Student: The target is a NIPSNAP family containing protein from Actinomadura.

Target sequence: MTGVLDTVVLPEPTVEMWLRRWRGEYLPGARERGLRFERMWRCYTGPEQVTVYLLWSLQTAYDFYAMRAAAAADPSVTEFWAATDALAHDRERRVLEEVPCPAG

Starting binder: SEEEEAKIFMLLDFIVEKLGVSEEELDEILDDKDDSPLEAFLKEHEPELKSYFGKGITPENFAAIRELFPIYKNMGRNF

Predicted complex (target, then binder):
Amino acid sequence: MTGVLDTVVLPEPTVEMWLRRWRGEYLPGARERGLRFERMWRCYTGPEQVTVYLLWSLQTAYDFYAMRAAAAADPSVTEFWAATDALAHDRERRVLEEVPCPAG
Amino acid sequence: SEEEEAKIFMLLDFIVEKLGVSEEELDEILDDKDDSPLEAFLKEHEPELKSYFGKGITPENFAAIRELFPIYKNMGRNF
């Protein structure tokens, strides 16, 4: 299983608007491209600053690169991240390899 | 094959992200007229490649690397 972690550092007043845009403009297409949404967190990380963490998964590395190729062909993906960059202090996407966790 | 294609993309990601090689520098290394720059590059980084992949990349993969690199570049970073 391949994990994908998005980190988006936002001014606090923009967080609710960004979440609405993410849900409406990015999430449906991301699912169609094979990203399975797992979980979201948020955390205060400075004065009037909130970092949003979004965890996704895919079954294989091939699915990850197929998803990237499909995203490159969809201009709404570029538009969404450009709009995010106009609001965010920073953002990052990390690709993660699953490590089985011992019980207890 | 899909498995081989994914492995080549993972290798390219490793070279760009972990080894810090720019796409422009990689373009020069992957000149389709000559295997020597690619061979020298892989030999130079053999310890890191073996540490992360468990085995080195062989000359049999060179044509696939050259074929897939333009596709890799077109994937971009906004996905």

None of these binders has been made or tested, so every structure and outcome is a prediction.

In the first trial, does the binder change A6M enhance binding to the target?

Tutor: No, it is predicted to reduce binding sharply. A6, in the binder's first helix, rests against target A61 and Y62, and with methionine there is no reliable bound structure. The longer side chain probably lacks room.

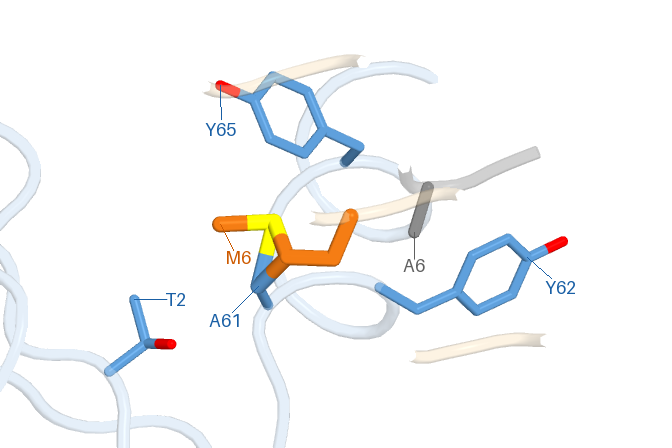
A6M beside target A61, Y62 and Y65, with the old side chain gray, the new one orange and target residues blue. Dashes in these pictures mark polar contacts in a single prediction; only those that persist from model to model count as bonds in the text.

Student: If E5F+F9K+R77K+F79Y were the only difference from the incumbent, our best design so far, would binding remain the same?

Tutor: No, predicted binding would fall steeply. In the starting design, binder F9 lies against target Y65, and binder F79 nestles among target F64, M67, R68 and R93. Binder E5 and R77 only graze the target. The variant finds no convincing placement, and this trial cannot separate the four changes.

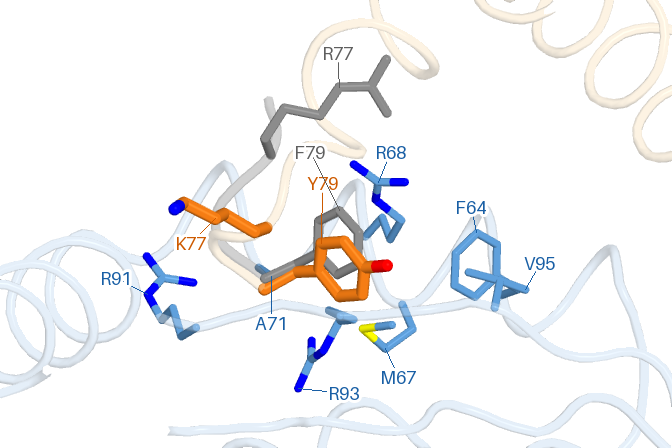
F79Y and R77K, shown with target F64, M67, R68 and R93.

Student: After G76E, how well does this binder bind?

Tutor: Much less well, the prediction suggests. The backbone of binder G76 hydrogen-bonds to target R68, while the variant has no dependable fit. The binder's terminal loop may benefit from glycine's small size or flexibility.

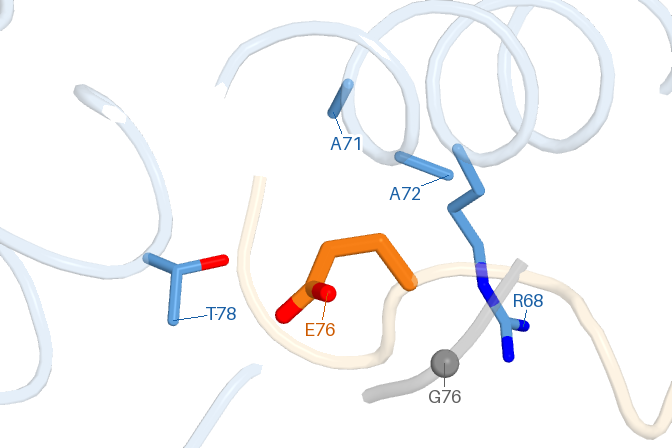
G76E near target R68, A71 and A72.

Student: Would you classify F9Y+S51P as affinity-enhancing, affinity-reducing or neutral?

Tutor: Affinity-enhancing, by prediction, so it becomes the incumbent. Binder Y9 lies against target Y65 just as phenylalanine does, keeping the ring and adding a hydroxyl. Binder position 51, in the third helix, has no lasting target contact either way. These contacts do not reveal which change helps.

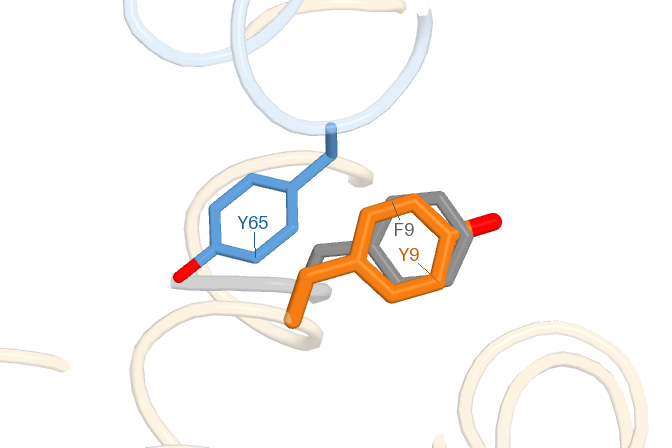
F9Y alongside target Y65.

Student: Does Y9F+M10E+D27E+A64I enhance binding?

Tutor: No, computed binding is far weaker. Binder F9 still meets target Y65, and binder E10 touches target A61 as well as methionine's partner, Y65. Binder positions 27 and 64 stay off the interface, but binder E5 loses the contact it has with target Y62 in the incumbent. Partly burying a charge at position 10 could be costly, though that change is not isolated.

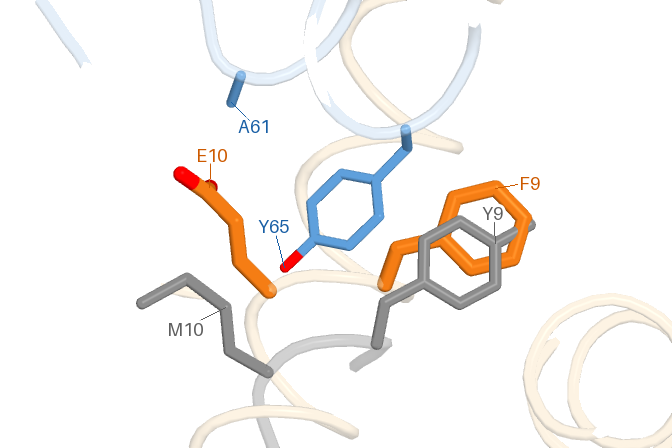
M10E and Y9F with target A61 and Y65.

Student: If E2I+E5A+N74G+F79D were the only difference from the incumbent, would binding stay the same?

Tutor: No, a large decrease is expected. Binder E2 and E5 both lean on target Y62, binder N74 skims target A72, and binder F79 makes backbone hydrogen bonds to target Y26 and R93. With all four replaced, no trustworthy complex emerges, and the cause is unresolved.

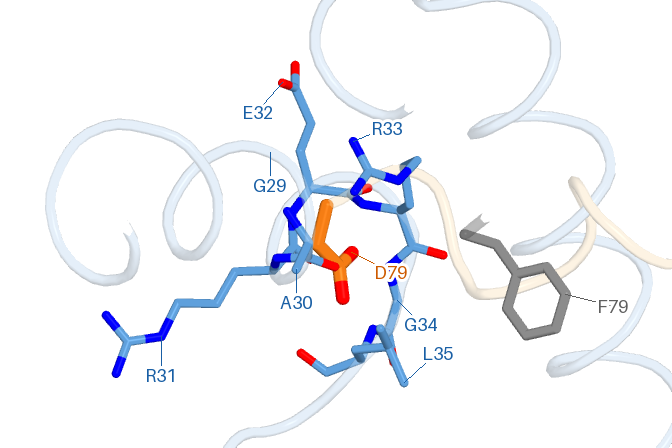
F79D overlaid on the earlier design's pose, with target residues G29 through L35.

Student: After E2Y+N74Y+N78D+F79Q, how well does it bind?

Tutor: It is predicted to bind far less well. Binder N78 sits against target W81 and hydrogen-bonds to target R91. Aspartate might seem a natural partner for that arginine, but alongside the other changes it yields no clear binding arrangement.

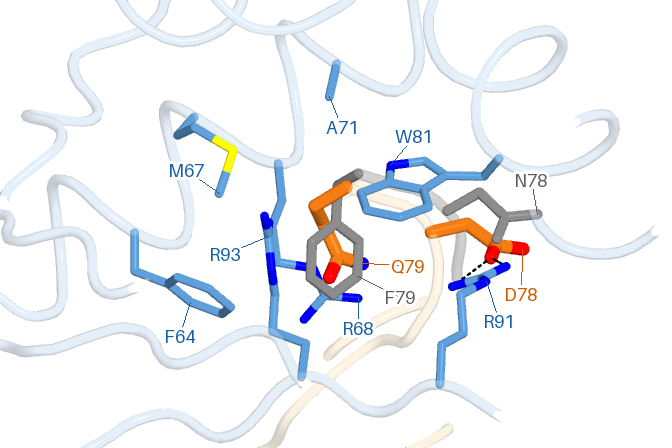
F79Q and N78D among target R68, W81, R91 and R93.

Student: Is Y72Q affinity-enhancing, affinity-reducing or neutral?

Tutor: Strongly affinity-reducing, as modelled. Binder Y72 only brushes target R68, so its contacts hardly explain why the variant has no settled placement. Perhaps the ring supports the binder's fourth helix, which leads into the terminal loop.

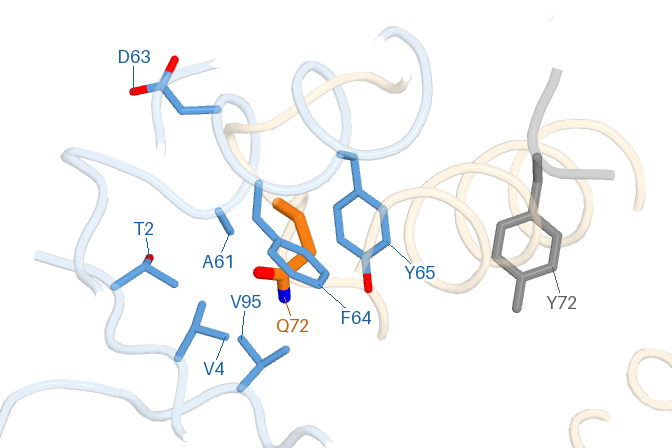
Y72Q superimposed on the earlier design's pose, with target A61, F64, Y65 and V95.

Student: Does M10F+F79L improve binding?

Tutor: No, it greatly reduces predicted binding. Binder M10 contacts target Y65, and binder F79 lies by target F64, M67, R68 and R93. Both replacements are hydrophobic, yet the variant cannot be placed with confidence. Shape may be the trouble at either site.

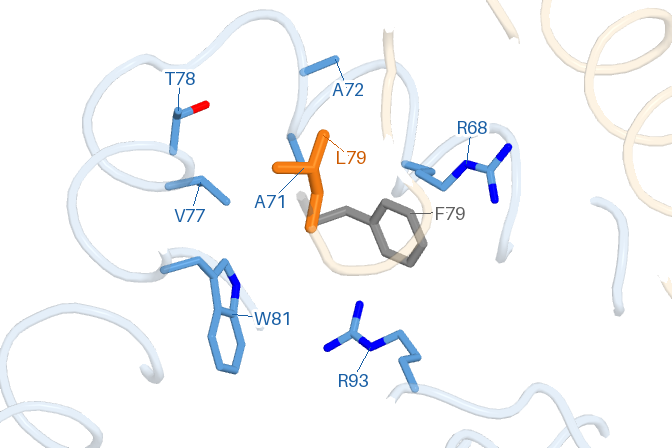
F79L with target R68, V77, W81 and R93.

Student: With E2N+Y9M as the only difference from the incumbent, would binding hold steady?

Tutor: No, it would be expected to drop a long way. Binder E2 and Y9 rest on target Y62 and Y65 respectively, and the variant gives no credible complex. Flexible methionine may be a poor substitute for a flat ring, although E2N could contribute.

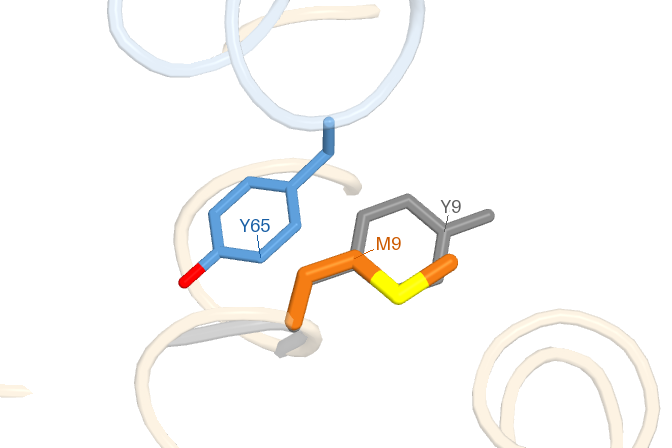
Y9M laid over the earlier design's pose, beside target Y65.

Student: After F79Y alone, how well does the binder bind?

Tutor: About as well as before, by prediction, so the incumbent stays. Binder Y79 keeps the backbone hydrogen bonds to target Y26 and R93 and all the same packing partners. The hydroxyl seems to add little, which suggests that the second trial's loss involves its other changes.

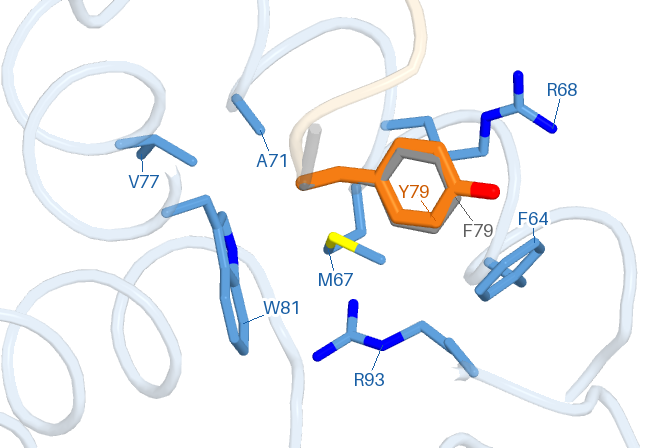
F79Y amid target F64, M67, R68 and R93.

Student: How would you classify F79S: affinity-enhancing, affinity-reducing or neutral?

Tutor: It is predicted to be affinity-enhancing, and it is carried forward. Binder S79 gives up contact with target F64 but still touches target M67 and R68 and keeps the backbone bond to target Y26. At target R93, a side-chain hydrogen bond replaces the packing and backbone bond. A small polar group apparently suits this arginine-flanked spot better than a ring.

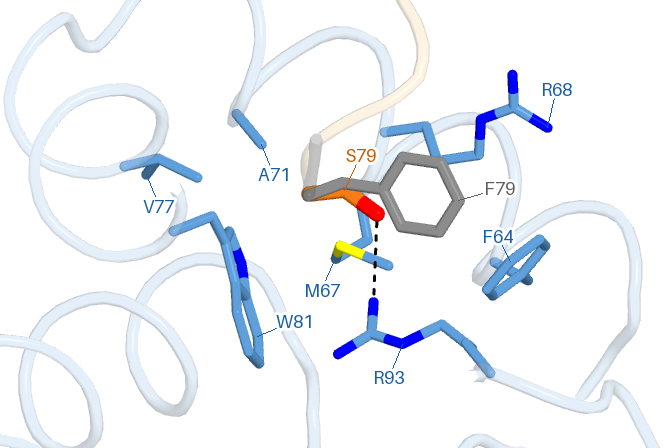
F79S with target F64, M67, R68 and R93.

Student: Does E2K+E5G+Y9F+D13I strengthen binding?

Tutor: No, modelled binding is much weaker. Binder D13 forms a salt bridge with target R68, and both touches and hydrogen-bonds to target Y65. Isoleucine's side chain can make neither polar link, and glycine may loosen the first helix. Either could help explain why no firm bound structure appears, as could the other changes.

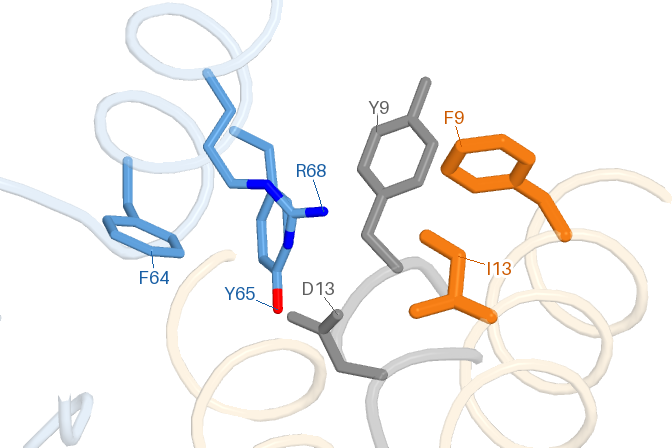
D13I and Y9F overlaid on the earlier design's pose, with target F64, Y65 and R68.

Student: If only D13R+Y72F differed from the incumbent, would binding remain the same?

Tutor: No, computed binding would decrease greatly. The variant has no reliable placement. D13R puts a positive charge where the binder pairs with target R68, so repulsion is plausible, but removing the hydroxyl of binder Y72 may also matter.

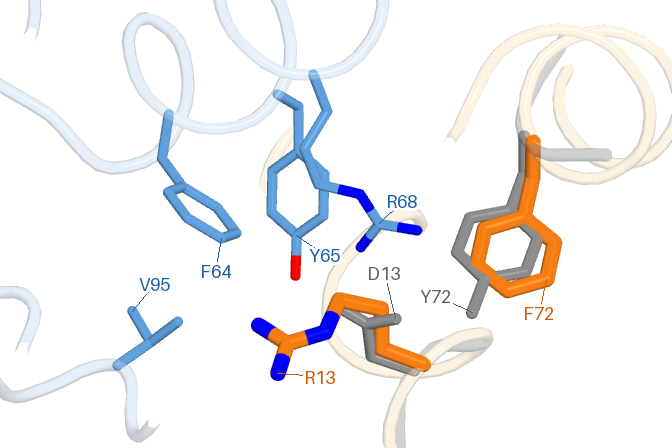
D13R and Y72F set onto the earlier design's pose, with target Y65, R68 and V95.

Student: After Y9M+S79F, how well does it bind?

Tutor: Far less well, according to the prediction, with no convincing complex. S79F removes the serine that bonds to target R93, but it merely restores the previous incumbent's residue. Y9M is the sole difference from that well-placed design, which points to a need for the ring against target Y65.

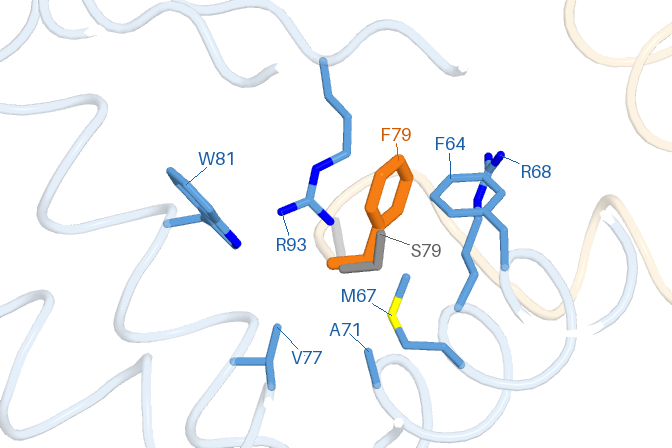
S79F near target F64, M67, R68 and R93.

Student: Is M10Q+F41L+N61A+I71A affinity-enhancing, affinity-reducing or neutral?

Tutor: Affinity-enhancing in the prediction, and all four changes enter the incumbent. Binder Q10 keeps methionine's contact with target Y65, while binder positions 41, 61 and 71 have no persistent target contact before or after. The contacts leave the gain unexplained. Still, glutamine resembles glutamate without the charge, which fits the idea that charge is a problem in M10E.

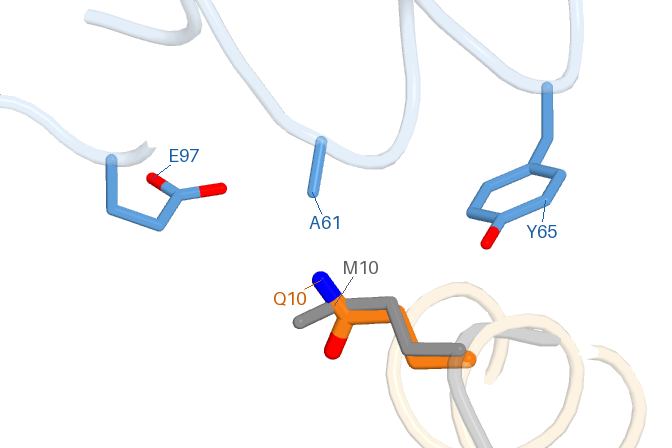
M10Q with target A61, Y65 and E97.

Student: Does F14H+A71I+G76P+S79F enhance binding?

Tutor: No, it is predicted to weaken binding greatly. Binder P76 retains the backbone bond to target R68 and gains contact with target A71 and A72. However, binder F79 lies against target R68 and R93 without serine's hydrogen bonds, and binder N78 parts from target W81. Binder positions 14 and 71 remain off the interface. Proline and the bulkier end residue may together shift the loop away from its partners.

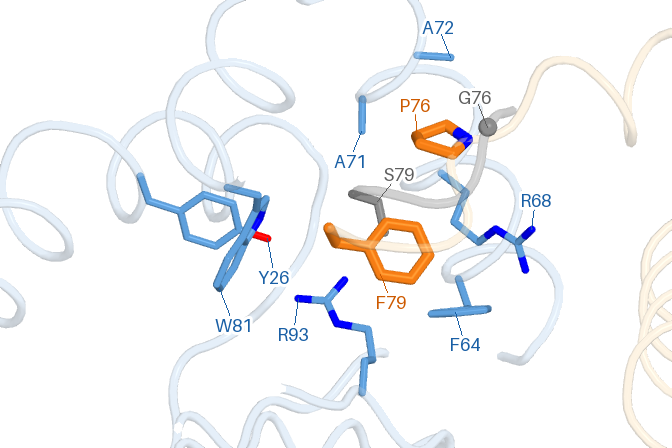
S79F and G76P with target Y26, R68, A71, A72, W81 and R93.

Student: Which design comes out best overall?

Tutor: The one carrying F9Y+M10Q+F41L+S51P+N61A+I71A+F79S. It is predicted to bind far better than the start, and its interface is modelled with confidence.

Final binder: SEEEEAKIYQLLDFIVEKLGVSEEELDEILDDKDDSPLEALLKEHEPELKPYFGKGITPEAFAAIRELFPAYKNMGRNS

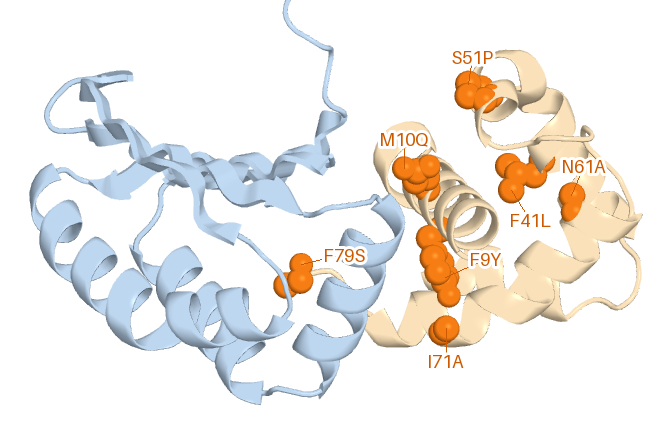
The whole final complex, with the target pale blue, the binder pale orange and side chains that differ from the start as orange spheres.

Student: What does this target want from a binder?

Tutor: The predictions favor a first helix that covers target Y62 and Y65. On the binder, that means a small residue at 6, an aromatic ring at 9, an uncharged glutamine or methionine at 10, and aspartate at 13 to link target Y65 and R68. Binder E2 and E5 rest on target Y62. The evidence for positions 2, 5, 10 and 13 comes only from combined changes.

They also favor a second patch, where binder M75 lies against target Y65, R68 and A69 and leads into a hydrogen-bonding loop. There, glycine at 76 bonds to target R68, asparagine at 78 reaches target W81 and R91, and serine at 79 engages target Y26 and R93, doing better than phenylalanine or tyrosine. Binder Y72 is worth keeping despite its slight contact.

The predictions argue against bulk at binder position 6, methionine at 9, glutamine at 72 and glutamate at 76. More tentatively, they disfavor a negative charge at 10, loss of the acid at 13 and proline at 76.